Scientist: The target is competence protein ComFB from Bacillaceae.

Target sequence: MVTNAMERIINDLLDEYKNRLSLTCTCNECLDDILALTLNGIKPRYVTNPDKVMYVKAEYFDKQQMTSLLVRLAECAKFVSDHPTCKTQTKEHDPYSLPNLS

Starting binder: SPRLARIVRTIKILISVISIFVEPAKKMSREDIKEYLLNAVLIFRNKGDDVEITFSGAFSRLISEAKDPKEKKLLKLMREIFLEVMRDVNQ

Folding the sequences together gives this model.
């Protein structure tokens, strides 16, 4: 079965670091938005065997590649936090509630 | 100004990036920490960001807000290493 190894890798990073990403909302809709936005901006790594996901993951022991991935994740987290689409956040969190005053 | 807005946005992204590095940095050598910081500096500089202003702002906010004394001490060490990186890059 063909799968994109980056889906597991990004999901694992997001789950591990969500408390350090300054997220305004950690609901599943917001986390899925971050995951999707992150994945759509990185090169997919398709593998035909789930065991090969670990070999792709091992490439990110390289500090340059890991740093690039974490910066992308933080950028996407910032974007989703500024543009929430979940019903709970769009009703209760409005940083622009008085835009005519600024 | 668009320039000020970009600086503010970049500082907020860097707060997240540096905060993520805190946990693995607890088990890293000084040279490993320096390599991560150099890589981050180069990424943001290549994007056209003012890395001295933005990294300094992010470290200042993180250090002032840190509640765990061990993390605060580590953040201060990381800031010292960042200054070392900037001296190397500016040669």
């Amino acid at each position: 079965m063909v799968t994109n190894a980056m889906e597991r890798i990004i999901n694992d990073l997001l789950d591990e670091y969500k408390n350090r990403l300054s997220l305004t909302c950690t609901c599943n809709e917001c986390l899925d938005d971050i995951l999707a936005l992150t994945l759509n901006g990185i090169k997919p790594r398709y593998v035909t065997n789930p065991d090969k996901v670990m070999y792709v993951k091992a490439e990110y022991f390289d500090k340059q590649q890991m740093t690039s991935l974490l910066v992308r994740l933080a950028e996407c987290a910032k974007f989703v936090s500024d543009h929430p689409t979940c019903k709970t956040q769009t009703k209760e969190h409005d940083p622009y509630s008085l835009p005519n005053l600024s | 100004s668009p320039r000020l807005a970009r600086i503010v946005r970049t500082i907020k992204i860097l707060i997240s990036v540096i905060s993520i590095f805190v946990e693995p940095a607890k088990k890293m050598s000084r040279e490993d920490i320096k390599e991560y910081l150099l890589n981050a500096v180069l990424i943001f500089r290549n994007k056209g960001d003012d890395v001295e202003i933005t990294f300094s702002g992010a470290f200042s906010r993180l250090i002032s807000e840190a509640k765990d004394p061990k993390e605060k001490k580590l953040l201060k060490l990381m800031r010292e290493i960042f200054l070392e990186v900037m001296r190397d890059v500016n040669q």

All structures and binding effects here come from computation rather than measurement.

What does V8A/I11T/K47Q do? Binder K47 forms a salt bridge with target E75, while V8 and I11 make no steady contact.

Colleague: It is predicted to diminish binding sharply, leaving no reliable pose. Neutral glutamine cannot keep the charge pair, though the other substitutions may also matter.

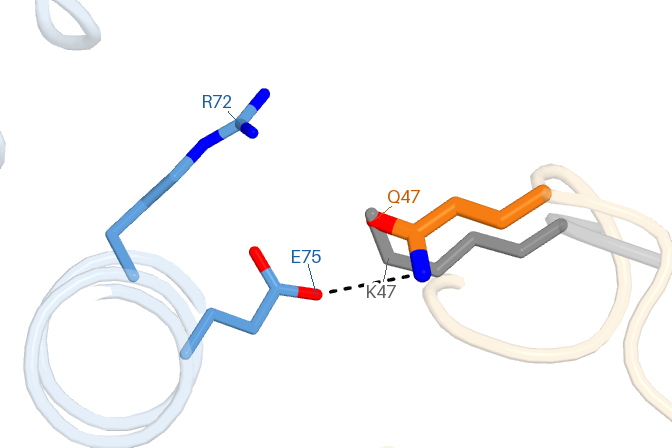
K47Q is shown with the old side chain gray, the new one orange, and target R72 and E75 blue. Here and below, any dashes link polar atoms that lie close in one sampled model; a bond that most other predictions lack is treated as absent in the text.

Scientist: And E35L/I43M/E71H? Binder E35 and E71 pair with target K63 and R20, respectively, and I43 rests against target T67, S68 and V71.

Colleague: Predicted binding is far weaker, with no dependable placement. Removing acids that face basic residues is a plausible cause.

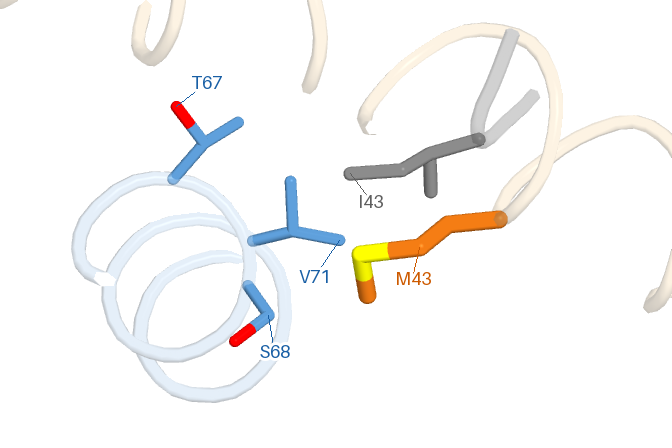
I43M is shown with target T67, S68 and V71.

Scientist: What about V22L/V89I? Binder V22 grazes target R20, and V89 has no steady partner.

Colleague: Predicted binding is essentially unchanged, so the starting design remains the reference. L22 still only brushes target R20, which gains packing from binder I20 but loses a hydrogen bond from S19 and its bridge to E71.

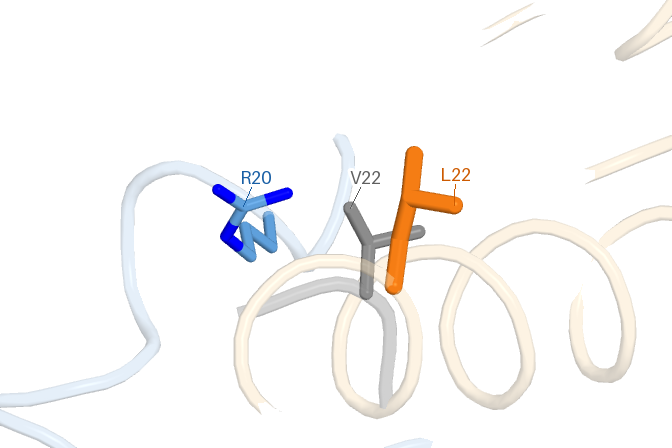
V22L appears beside target R20.

Scientist: How does I15T/D32N fare? Binder I15 makes no lasting contact, while D32 bridges to target K63.

Colleague: It is predicted to bind much more weakly. N32 lets go of target K63, suggesting the charge matters. Binder E23 also loses its bridge to target R20, and I15T may share responsibility.

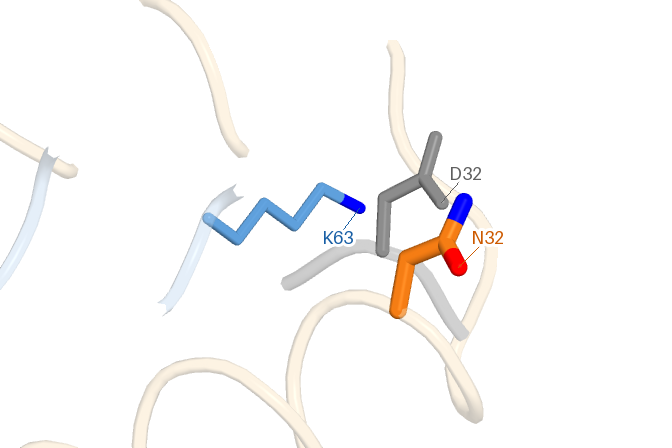
D32N is drawn with target K63.

Scientist: Next is K12W/I43Y. Binder K12 lies against the similarly charged target K78, and I43 covers target T67, S68 and V71.

Colleague: Predicted binding falls steeply. In a shifted pose, W12 meets target S22, K78 and L98. Y43 keeps target V71 and hydrogen-bonds to E75, but leaves T67 and S68, perhaps because its ring fits poorly there.

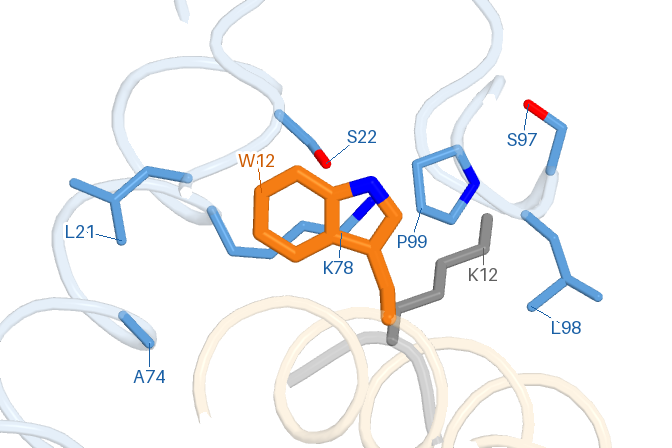
K12W appears among target L21, S22, A74, K78, S97, L98 and P99.

Scientist: And S16V/I20D/P24F? Binder S16 hydrogen-bonds to target L21's backbone, I20 nestles against target Y17, L21 and L70, and P24 skims that Y17.

Colleague: This step is predicted to diminish binding greatly, and no clear pose emerges. Aspartate probably pays for entering a hydrophobic patch, and valine lacks serine's hydroxyl.

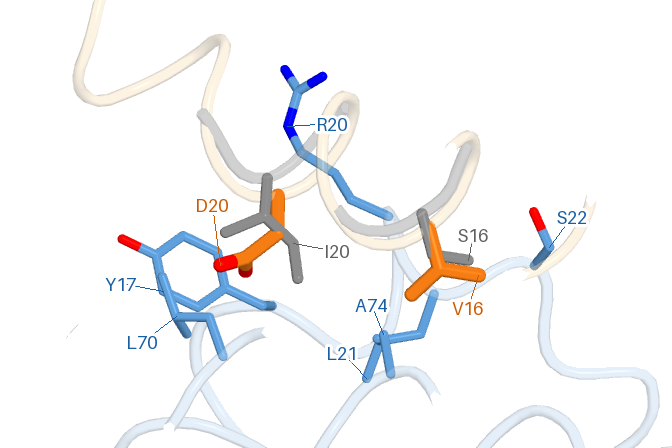
I20D and S16V are overlaid on the earlier pose, with target Y17, R20, L21, S22, L70 and A74.

Scientist: What of R9Y/S19G/V22L? Binder R9 has no steady contact, S19 hydrogen-bonds to target R20, and V22 brushes it.

Colleague: It is predicted to bind more tightly and becomes the reference. Y9 leans on target K78. Target R20 keeps its bond to the binder's backbone at G19, gains I20 packing and takes over S16's hydrogen bond, but loses its E23 bridge. V22L appeared in a neutral step, so R9Y or S19G probably contributes more.

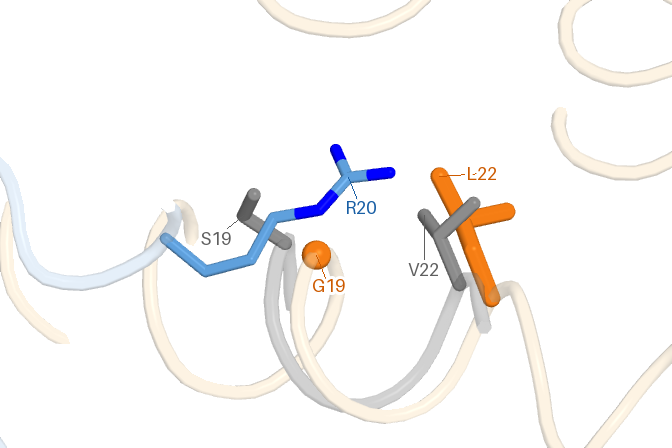
S19G and V22L are shown with target R20.

Scientist: From there, what does I20V/Y36Q/A40H do? Binder I20 touches target Y17, R20 and L70, while Y36 contacts target T67 and A40 grazes it.

Colleague: Binding is predicted to be far weaker, without a trustworthy pose. Smaller side chains at 20 and 36 may leave gaps, while histidine may crowd position 40.

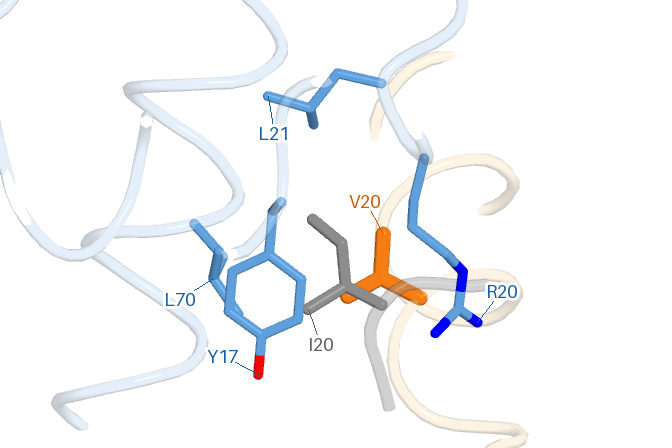
I20V appears with target Y17, R20, L21 and L70.

Scientist: And K12R/F21R/F44N? These binder residues touch target K78, L70 and V71, respectively.

Colleague: Expected binding drops heavily, and the placement is uncertain. Charged or polar replacements for the phenylalanines probably suit those hydrophobic partners poorly.

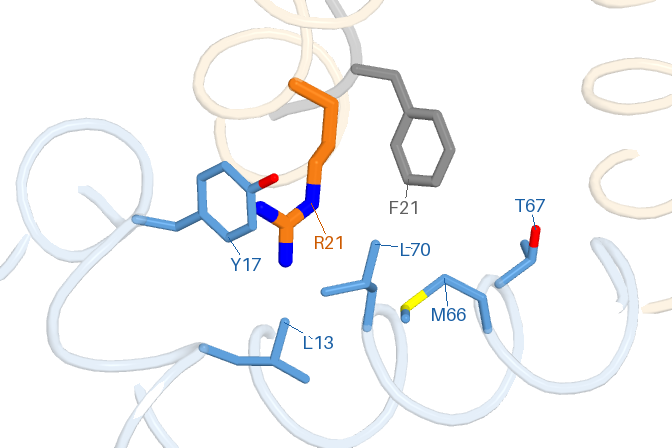
F21R is overlaid on the earlier pose, with target L13, Y17, M66, T67 and L70.

Scientist: How about Y9E/L22F/N39E? Binder Y9 meets target K78, L22 skims target R20, and N39 contacts target Q64.

Colleague: It is predicted to bind far more weakly, with no settled pose. Glutamate might seem suited to a neighboring lysine, but lost aromatic packing or the accompanying substitutions may outweigh any attraction.

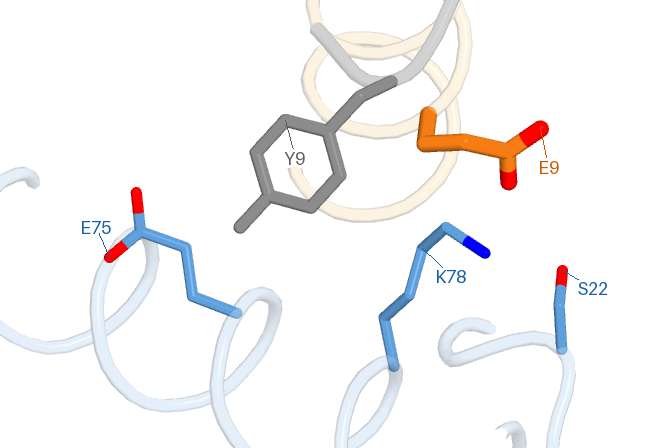
Y9E is overlaid on the earlier pose, with target S22, E75 and K78.

Scientist: What happens with M28L/F82W? Neither binder residue, in a loop and helix 4 respectively, steadily touches the target.

Colleague: The pair is predicted to diminish binding severely. Neither replacement makes steady contact, yet the pose shifts, and binder I13 trades target E75 for L70. Altered packing inside the binder could be responsible.

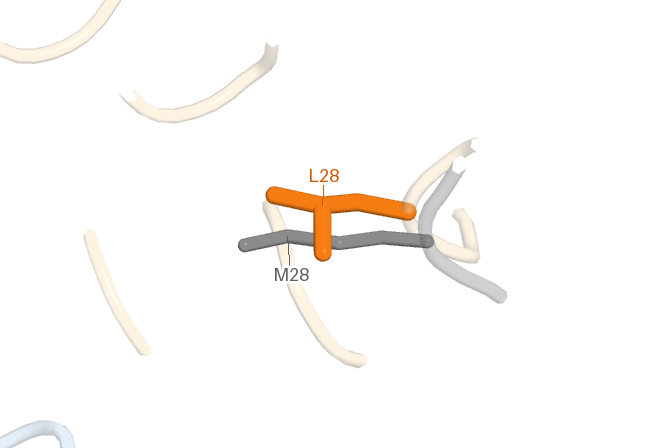
M28L is shown with no target residue close enough to draw.

Scientist: And M28L/V89I, again at binder positions without steady contacts?

Colleague: Predicted binding is again much weaker. Both stay off the interface, but target R20 loses its contacts with binder S16 and I20. The recurring M28L is the suspect, although direct contacts don't explain its effect.

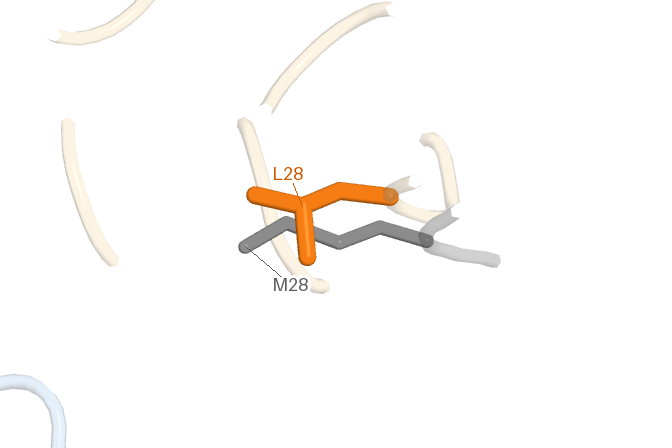
M28L appears without any nearby target residue.

Scientist: What about Y9K/G19E/F21V? Binder Y9 touches target K78, G19's backbone bonds to target R20, and F21 meets target L70.

Colleague: A large loss of binding is predicted, with no credible pose. Lysine may repel target K78, and valine may be too short to replace phenylalanine.

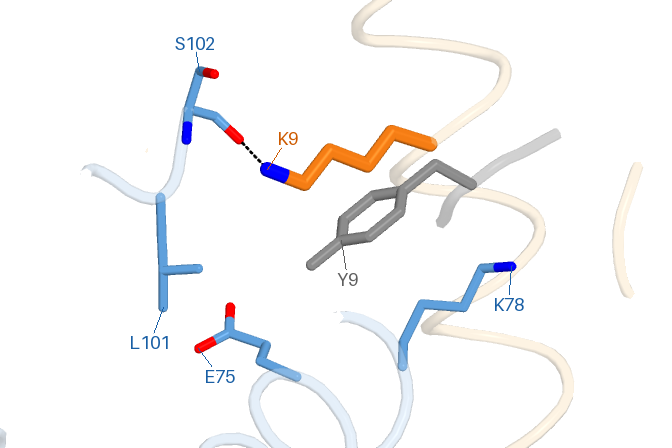
Y9K is drawn with target E75, K78, L101 and S102.

Scientist: And D32A/I43H/E71F? Binder D32 and E71 bridge to target K63 and R20, while I43 sits on target T67, S68 and V71.

Colleague: This variant is predicted to bind much more weakly and cannot be placed reliably. Losing the acids while making position 43 more polar probably undermines both charge pairing and packing.

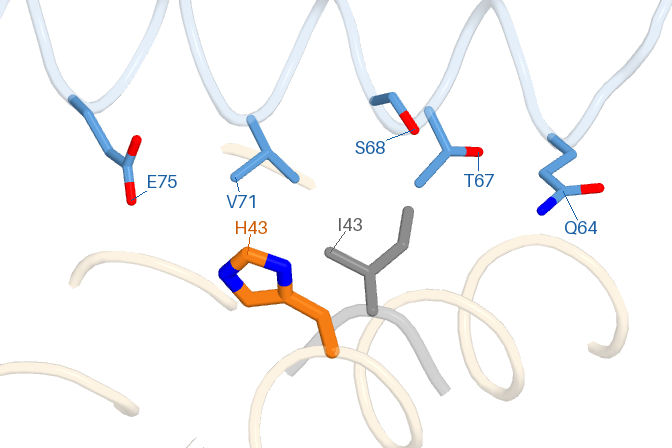
I43H is overlaid on the earlier pose, with target Q64, T67, S68, V71 and E75.

Scientist: How does K12Y/F21V/I43T do? Binder K12 adjoins target K78, F21 touches target L70, and I43 covers that same T67, S68 and V71 patch.

Colleague: It is predicted to diminish binding substantially. Y12 contacts target K78 and hydrogen-bonds to target S22's backbone, but V21 and T43 hardly reach the surface. Lost packing seems to outweigh relief of the charge repulsion.

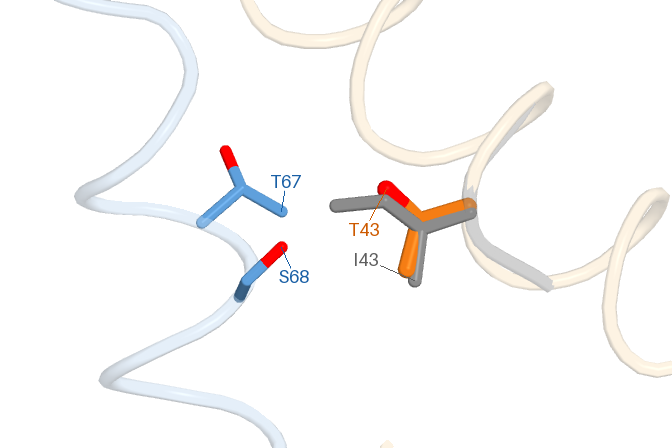
I43T is shown with target T67 and S68, with the old binder overlaid on the new pose.

Scientist: What of Y9R/G19A/D88E? Binder Y9 rests on target K78, G19 bonds to target R20, and D88 has no steady partner.

Colleague: Predicted binding is weaker, though less drastically. R9 makes no lasting contact, A19 merely brushes target R20, and binder S16's hydrogen bond returns to target L21. This plausibly undoes the earlier gain.

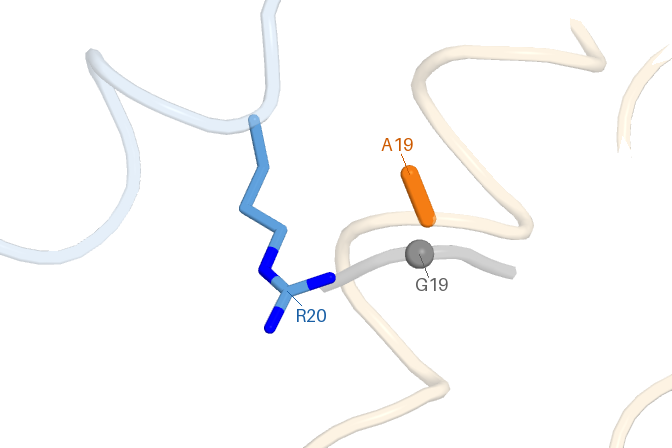
G19A appears beside target R20.

Scientist: And S1N/P24M? Binder S1 makes no steady contact, and P24, in helix 1, grazes target Y17.

Colleague: This step is predicted to boost binding greatly and becomes the reference. N1 stays free, and M24 only brushes target Y17 and L70. Binder E23 now lies against target Y17 and R20 and regains its salt bridge, while binder G19, I20 and F21 lose contacts. Replacing proline may let the helix position E23 better, though neither substitution appears alone.

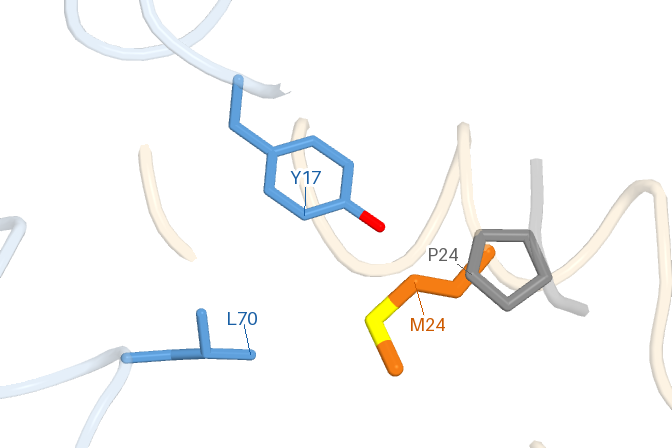
P24M is shown with target Y17 and L70.

Scientist: Which design is best overall?

Colleague: The one carrying S1N/R9Y/S19G/V22L/P24M, predicted to bind far more tightly than the start: NPRLARIVYTIKILISVIGIFLEMAKKMSREDIKEYLLNAVLIFRNKGDDVEITFSGAFSRLISEAKDPKEKKLLKLMREIFLEVMRDVNQ

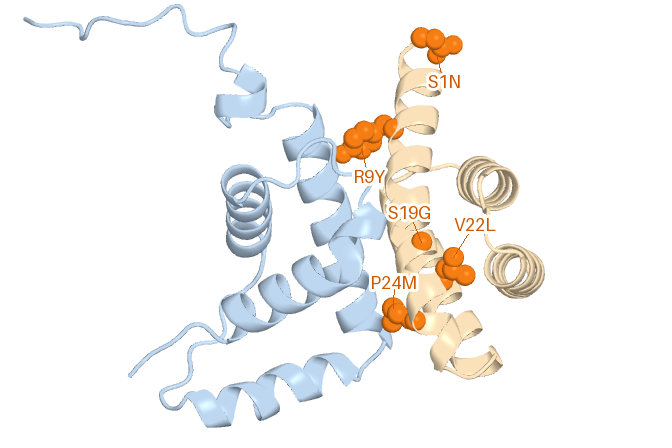
The final complex shows the target pale blue, the binder pale orange, and side chains differing from the start as orange spheres.

Scientist: So what does this target want from a binder?

Colleague: The predictions favor a hydrophobic center: binder I20 against target Y17 and L70, I13 against target A74, and V17, I43 and F44 around target V71. Around it they favor complementary charges, with binder E23 and E71 facing target R20, D32 and E35 facing target K63, and K47 facing target E75.

The preferred design also sets aromatic Y9 and Y36 against target K78 and K63, polar N39 against target Q64 and T67, and S16's hydroxyl toward the target backbone. It has glycine at 19 and methionine instead of proline at 24.

The predictions disfavor removing those charge pairs, making the central side chains smaller or polar, and replacing binder I43 or the loop's M28. Because the substitutions come in groups, each single-position preference remains an inference.